The target was a BFN domain-containing protein from unclassified Betaproteobacteria.

Target sequence: MQEVRVRLTDLGPVVLLIAEGRAIPIFVDATVASSIQGALTGEKTERPMSHDLMHSILQSFGGRVVQAVITLKGATFHAALTVAFSDQVKVFDSRSSDSIALAIHSKAPIIVGRDLLESAGTPLPKSGVRM

Starting minibinder: MSEEERELRALVKIAIELGDKEAAYGIVFLQIFDPPEVREYRREAIRFLRRGGEDREAVRRFFREVFENRPIGKRFRAMAANAGQ

Modelled complex:
């Protein structure tokens, strides 16, 4: 996975997972979009309580997000968030949007399954919209 | 804003006003990706409206031509099925 962008549309914000010239669009609610955009830019925007708090709690115990893996299972996107605490590693099932947000806040890699990229990844135009 | 963007926004607005959520999501999908092969069908829908065509028919014709008859429909449906995930 090469990049994450947040795009505003007439129906709400969309997160784009970009890899290999293709994007996977995921509609998210406004709070999650603000959380992701704030983490990507480092700018003070609306303060998202949940993901910032989760990241802070994790860090305070010496834990970290290792990775988020987004895959396709049937027609449904599946997110597996890997977290390390000391010598323990645990994998959590979550919404794709939450795993993406936490991974970005933690500067952890987001991995997109090959089947997901091939079936849901849509080629991006080379001269992109800058909105 | 480009003429292409204005035309897509007009169709999204009509789809929302008609309560056709699937069409609205589909047309928004095109705002993101802007595939060139769709542009003539968009122009046809706008020409239909300019000739006095009904809003519902314009949206339904455009949506059908782009999403039901083309491979891009599968990708749109993956996005729509996972909205809010």
């Amino acid at each position: 996975m090469q990049e994450v962008r947040v795009r505003l549309t007439d129906l709400g914000p969309v997160v784009l997972l970009i890899a290999e010239g293709r994007a996977i669009p995921i509609f998210v609610d406004a709070t999650v979009a603000s959380s992701i955009q704030g983490a990507l830019t480092g700018e003070k925007t609306e303060r998202p309580m949940s993901h910032d708090l989760m990241h802070s709690i994790l860090q305070s115990f010496g834990g970290r997000v290792v990775q988020a893996v987004i895959t396709l299972k049937g027609a449904t996107f599946h997110a597996a968030l890997t977290v390390a605490f000391s010598d323990q590693v645990k994998v959590f099932d979550s919404r794709s949007s939450d795993s993406i947000a936490l991974a970005i806040h933690s500067k952890a890699p987001i991995i997109v399954g090959r089947d997901l990229l091939e079936s849901a990844g849509t080629p991006l135009p080379k001269s992109g919209v800058r909105m | 804003m480009s003429e292409e963007e204005r035309e897509l926004r007009a169709l999204v607005k009509i789809a929302i006003e008609l309560g056709d959520k699937e069409a609205a999501y589909g047309i928004v999908f095109l705002q993101i990706f802007d595939p060139p092969e769709v542009r003539e069908y968009r122009r046809e829908a706008i020409r239909f409206l300019r000739r006095g065509g009904e809003d519902r028919e314009a949206v339904r014709r455009f949506f059908r031509e782009v999403f039901e008859n083309r491979p891009i429909g599968k990708r749109f449906r993956a996005m729509a099925a996972n909205a809010g995930q």

All structures and effects on binding described here were computed rather than measured.

## Candidate 1: A78L

Tighter binding to the target was computed for A78L. The alanine, on binder helix 5, had only grazed target F77 and A120, whereas leucine reached target L72, A75, S119 and A120. Filling this largely nonpolar patch probably outweighed the loss of a hydrogen bond from binder R75 to the target G121 backbone. The mutation was kept.

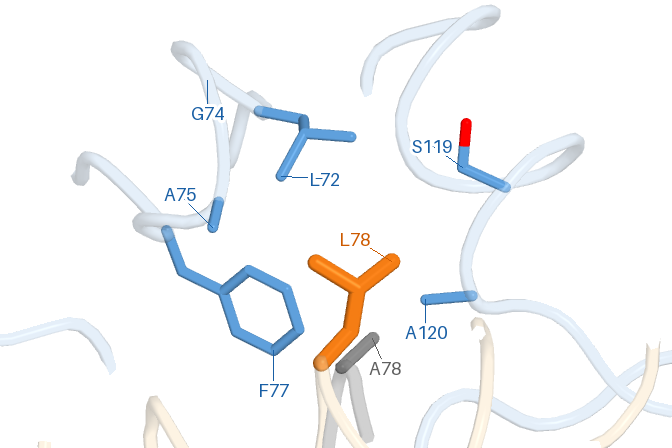
A78L near target L72, A75, S119 and A120, with the old side chain gray, the new one orange and target residues blue. Throughout, dashed lines are the polar contacts of just the one model drawn; some don't hold up in repeat predictions, and the text doesn't count them.

## Candidate 2: K74R

With K74R, engagement with the target was predicted to be preserved. The lysine, on helix 5, had no lasting target contact, while arginine hydrogen-bonded to target S119. A surface hydrogen bond competes with water, which may explain why it added so little. The binder retained K74.

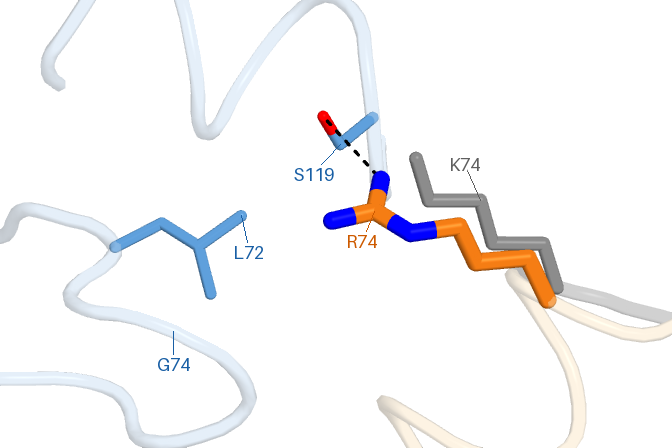
K74R beside target L72, G74 and S119.

## Candidate 3: I32E, L78M, N82F

The variant with I32E, L78M and N82F was expected to bind far less tightly than the best design so far, and was dropped. It could not be placed reliably on the target. Previously, binder I32 on helix 2 had rested against target T9 and V14, binder L78 had filled its patch, and binder N82 had hydrogen-bonded to the backbone of target A75 and F77. Burying a charge or losing those bonds could have been costly, but the effects were inseparable.

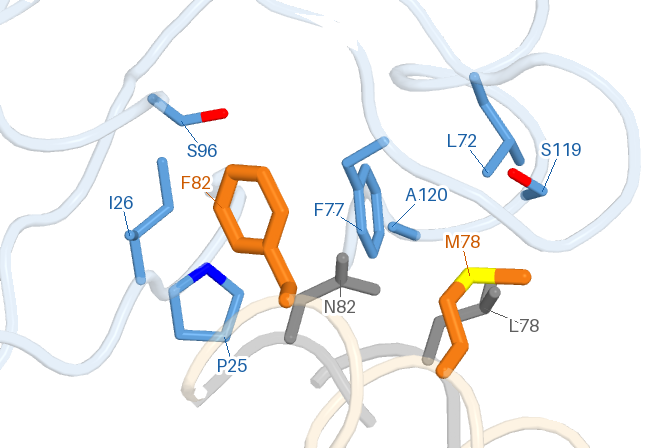
N82F and L78M among target P25, L72, F77 and A120.

## Candidate 4: L78E

Built from the best design so far, L78E was modelled as the weaker binder. Glutamate hydrogen-bonded to target S119 but gave up leucine's packing there and on target L72, A75 and A120. One bond probably could not pay for bringing a carboxylate into nonpolar surroundings. Leucine stayed.

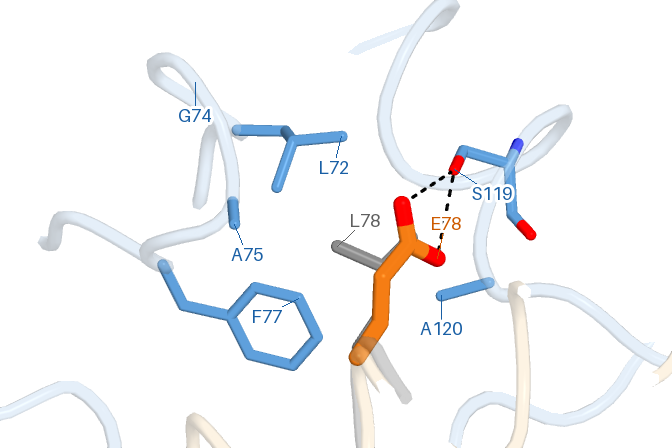
L78E with target L72, A75, S119 and A120.

## Candidate 5: F33Y

Carrying F33Y, the modelled complex appeared less stable than that of the best design so far. Binder F33, in the loop after helix 2, had lain against target A23, P25, T122 and L124. Tyrosine picked up target L16 but lost P25 and T122, suggesting that accommodating the hydroxyl displaced the ring. Phenylalanine was retained.

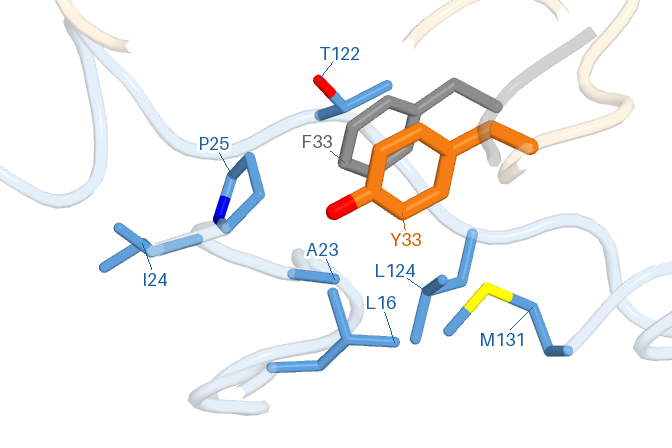
F33Y among target L16, A23, P25, T122 and L124.

## Candidate 6: F29H, Q31M, R75K

For F29H, Q31M and R75K together, the computed binding was tighter. On binder helix 2, histidine preserved the phenylalanine's packing against target T122 and added a hydrogen bond to it. Binder Q31 had only brushed the target, and methionine found no lasting contact.

On helix 5, lysine remained near the like-charged target R22, as arginine had been. However, it also hydrogen-bonded to the backbone of target E118, S119 and G121 and packed against A120 and G121. A target helix ends here, and its free carbonyls should suit an ammonium group. No single mutation could be credited, and all three were carried forward.

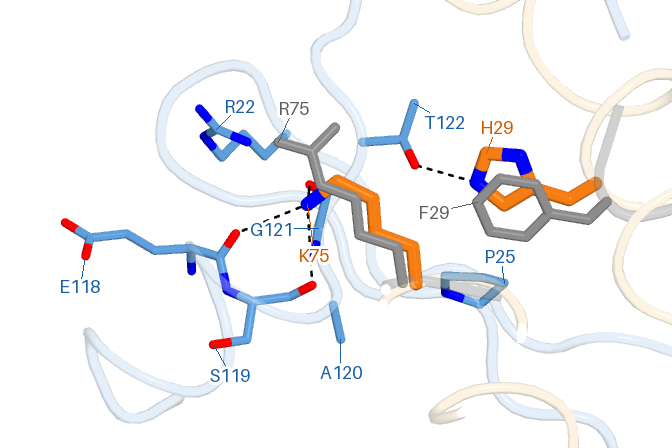
R75K and F29H with target R22 and E118 through T122.

## Candidate 7: V28M, K75F, L78W

Adding V28M, K75F and L78W was predicted to impair engagement severely, and left no trustworthy bound structure. Binder V28, on helix 2, had sat against target T9, L11 and F27. Phenylalanine could not supply the hydrogen bonds of binder K75, and the other two substitutions may have crowded occupied sites. None was kept.

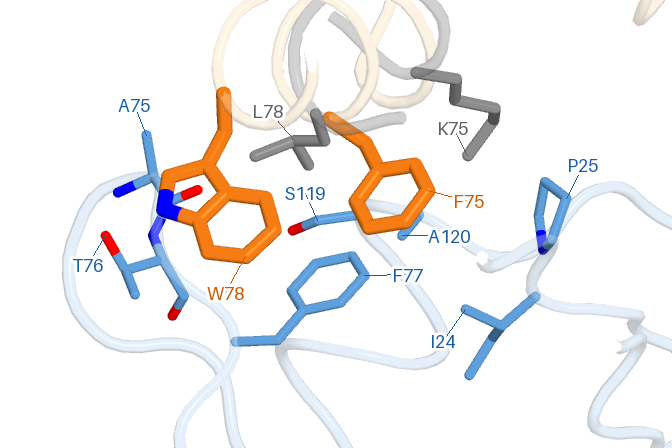
K75F and L78W overlaid on the earlier design's pose, near target P25, F77, S119 and A120.

## Candidate 8: V12I

The V12I variant was expected to bind more tightly than the best design so far. On binder helix 1, valine had only skimmed target L11, while isoleucine packed against target D10. The extra carbon plausibly closed a small gap beside this target loop. The mutation was carried forward.

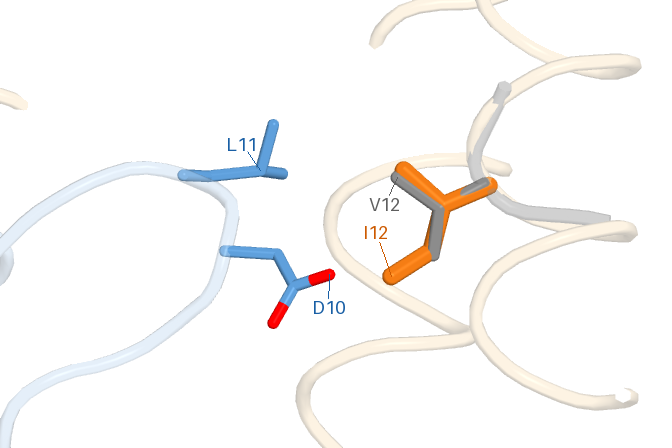
V12I beside target D10 and L11.

## Candidate 9: Y25M

Made from the best design so far, Y25M was the weaker binder in the prediction. On helix 2, both side chains contacted target L11 and F27, so no lost partner explained the result. A rigid ring may have covered them better than a flexible chain. Tyrosine stayed.

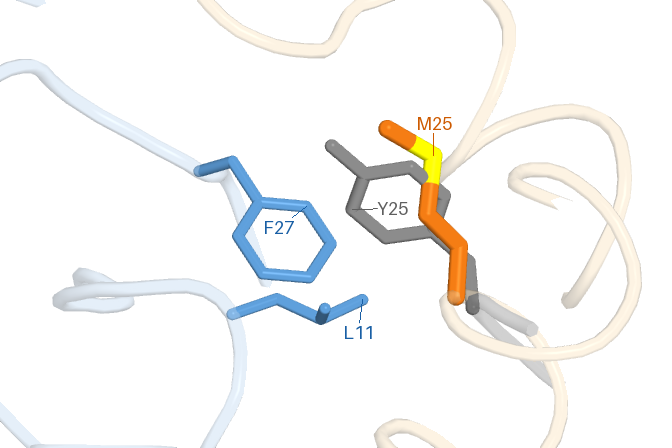
Y25M next to target L11 and F27.

## Candidate 10: F67L

With F67L, the modelled complex appeared about as stable as that of the best design so far. Neither side chain on binder helix 4 made a lasting target contact, consistent with a tolerated hydrophobic swap away from the interface. It was not adopted.

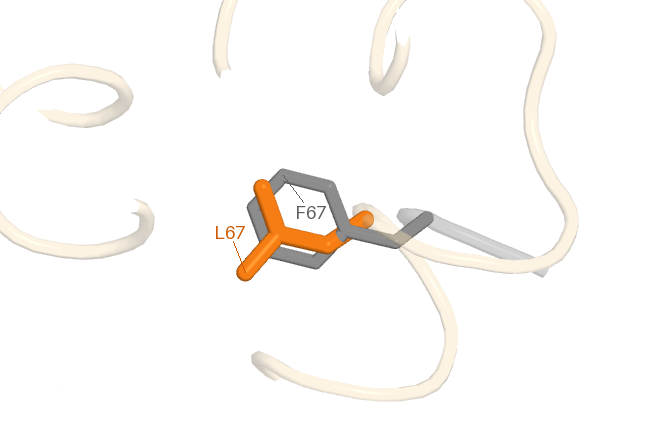
F67L, with no target residue close enough to draw.

## Candidate 11: P35M, K75V, N82Q

Much weaker binding was computed for P35M, K75V and N82Q, and the set was discarded. Methionine in the binder loop traded proline's contact with target T122 for P123 and P125. Valine lost lysine's hydrogen bonds, touching only target A120. Glutamine bonded to the backbone of target F27 instead of A75 and F77, while binder G84 and Q85 lost their backbone pairing with target F27 and S97. Disruption of this network was a likely cause, though no mutation was isolated.

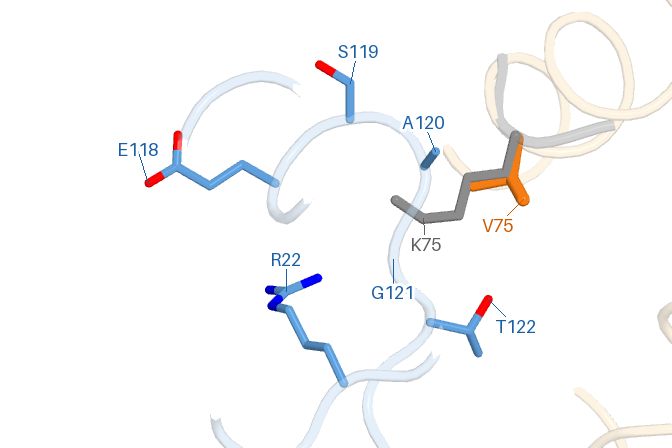
K75V near target R22 and E118 through T122.

## Candidate 12: E5M, Y25F, L30D

With E5M, Y25F and L30D, predicted engagement was greatly impaired, and no reliable pose emerged. Binder E5 on helix 1 and L30 on helix 2 had hardly reached the target, while binder Y25 had covered target L11 and F27. Aspartate may have destabilized helix 2, but its share was unknown. All three were dropped.

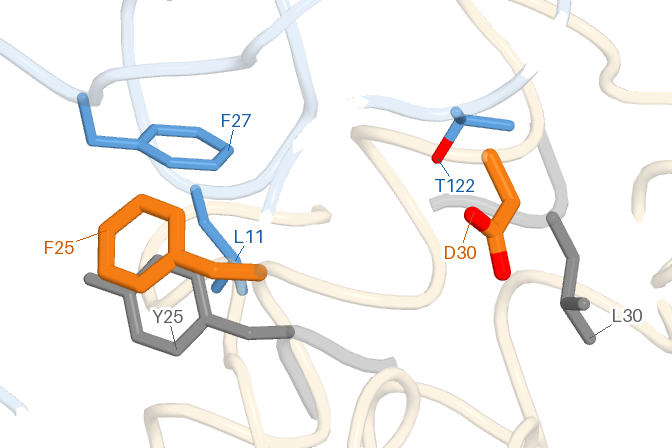
Y25F and L30D overlaid on the earlier design's pose, near target L11, F27 and T122.

## Candidate 13: E4S, I16R, V28I

The variant with E4S, I16R and V28I was expected to bind less tightly than the best design so far, and was set aside. On helix 1, serine lost glutamate's salt bridge to target R130, and arginine packed against target L11, which isoleucine had merely grazed. Binder I28 kept valine's partners. Either the missing bridge or a charge beside the leucine could have contributed.

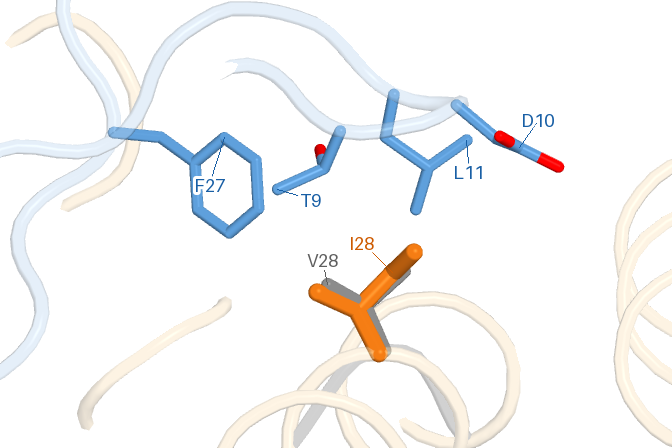
V28I among target T9, D10, L11 and F27.

## Candidate 14: F48H

Introduced into the best design so far, F48H gave a weaker predicted binder and was not kept. Neither residue on helix 3 steadily touched the target, so the contacts offered no explanation. The more polar ring might have disturbed the binder's own packing.

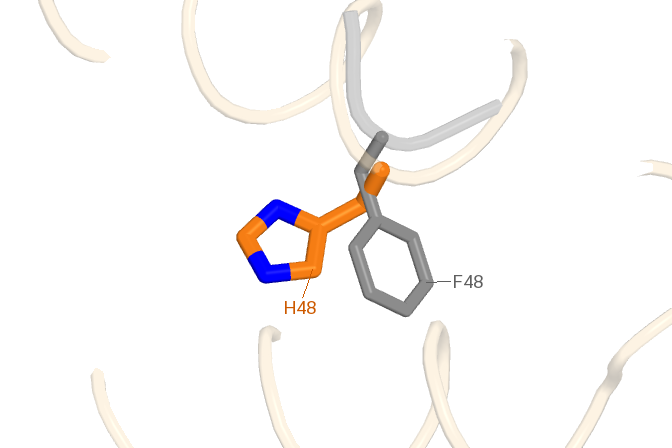
F48H, with no target residue near enough to show.

## Candidate 15: R42I

Carrying R42I, the modelled complex appeared far less stable than that of the best design so far. Binder R42, on helix 3, had packed against target R130 despite their like charges. Isoleucine lost that contact, and binder P35 came away from target T122. Arginines can stack, and this one may also have supported the neighbouring binder loop. It was retained.

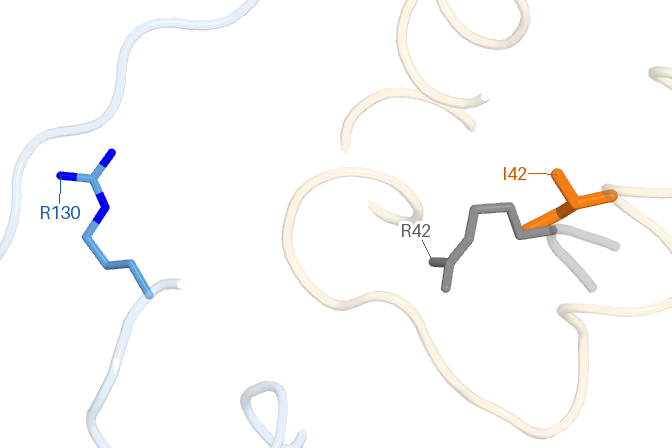
R42I beside target R130.

## Candidate 16: L78F

Computed binding was weaker for L78F. The ring reached the same target residues as leucine, but binder K75 no longer packed against target A120. The patch seemed to reward nonpolar bulk only up to a point, beyond which a neighbour was disturbed. Leucine stayed.

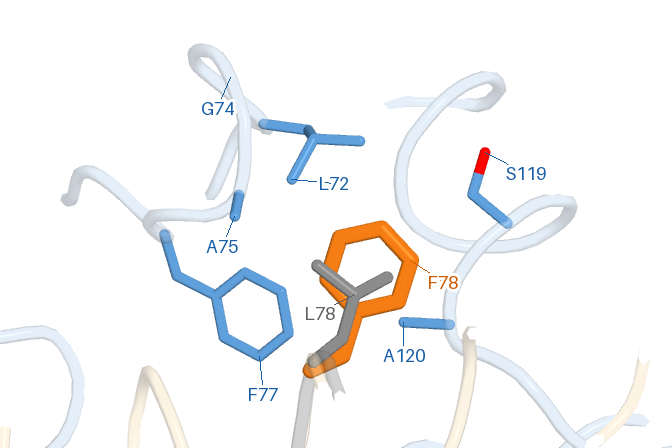
L78F among target L72, A75, F77, S119 and A120.

## Candidate 17: I12P, F33H, V38L

Taking on I12P, F33H and V38L was predicted to impair engagement sharply, leaving the binding pose uncertain. Proline could have distorted helix 1 where it met target D10, and histidine put a polar ring where phenylalanine had met target A23, P25 and L124. Binder V38, on helix 3, had scarcely touched target T122. The causes remained entangled, and none was adopted.

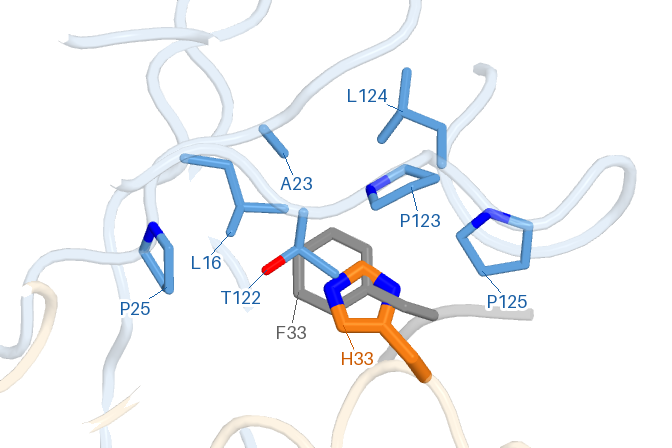
F33H near target A23, P25, T122 and L124.

## Candidate 18: I16V, E54D, F62Y

The variant with I16V, E54D and F62Y was expected to bind less tightly than the best design so far, and was dropped. Binder position 16 still only brushed target L11, while positions 54, in a loop, and 62, on helix 4, had no lasting target contact before or after. The contacts did not explain the loss.

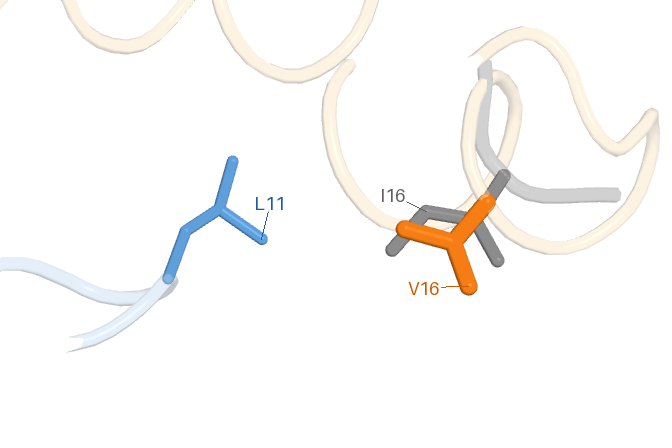
I16V beside target L11.

## Candidate 19: A24N

Built from the best design so far, A24N was modelled as much the weaker binder. On helix 2, asparagine pressed against target L11, which alanine had only grazed. Other contacts appeared, but binder K75 lost its packing on target A120. A larger, polar group against leucine may have shifted the binder's seating. Alanine stayed.

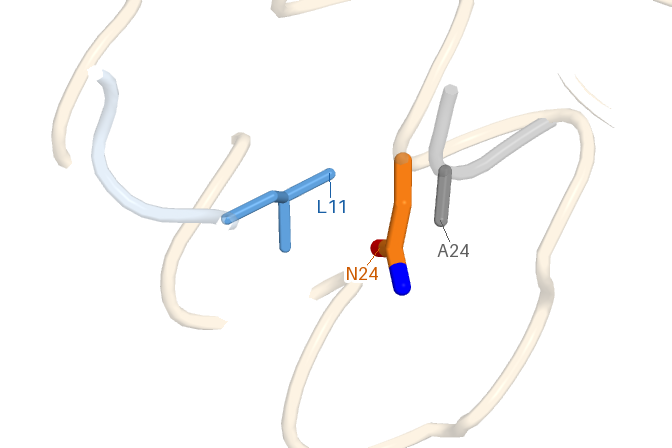
A24N next to target L11.

## The final design and what the target wants

The best design overall was candidate 8, carrying V12I, F29H, Q31M, R75K and A78L. It was predicted to bind far better than the starting design, with a confidently modelled interface.

Final sequence: MSEEERELRALIKIAIELGDKEAAYGIVHLMIFDPPEVREYRREAIRFLRRGGEDREAVRRFFREVFENRPIGKKFRLMAANAGQ

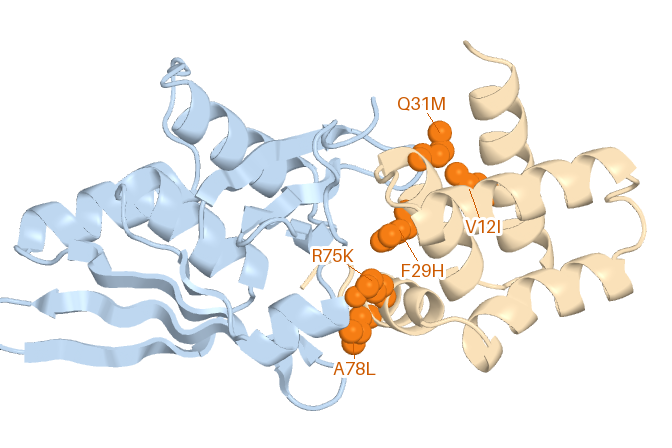
The whole final complex, with the target pale blue, the binder pale orange and side chains that differ from the start as orange spheres.

The predictions favored closely fitted hydrophobic side chains. At binder position 78, leucine suited the patch around target L72 and A120 better than alanine, glutamate or phenylalanine. Binder position 33 preferred phenylalanine to tyrosine against target P25 and T122. Around target T9, D10, L11 and F27, the favored binder set was I12, a small A24, an aromatic Y25 and V28.

The favored polar contacts largely addressed the target's backbone: binder K75 at the helix end around target S119, binder N82 at target A75 and F77, and the binder's tail at target F27 and S97. Binder H29 added a hydrogen bond to target T122, and binder E4 a salt bridge to target R130, although none of these was tested alone. Binder R42 was worth keeping despite the like charge nearby.

The predictions argued against adding charged or polar groups to the nonpolar patches, overfilling a fitted site, or assuming that a residue away from the interface, such as binder F48, was free to change.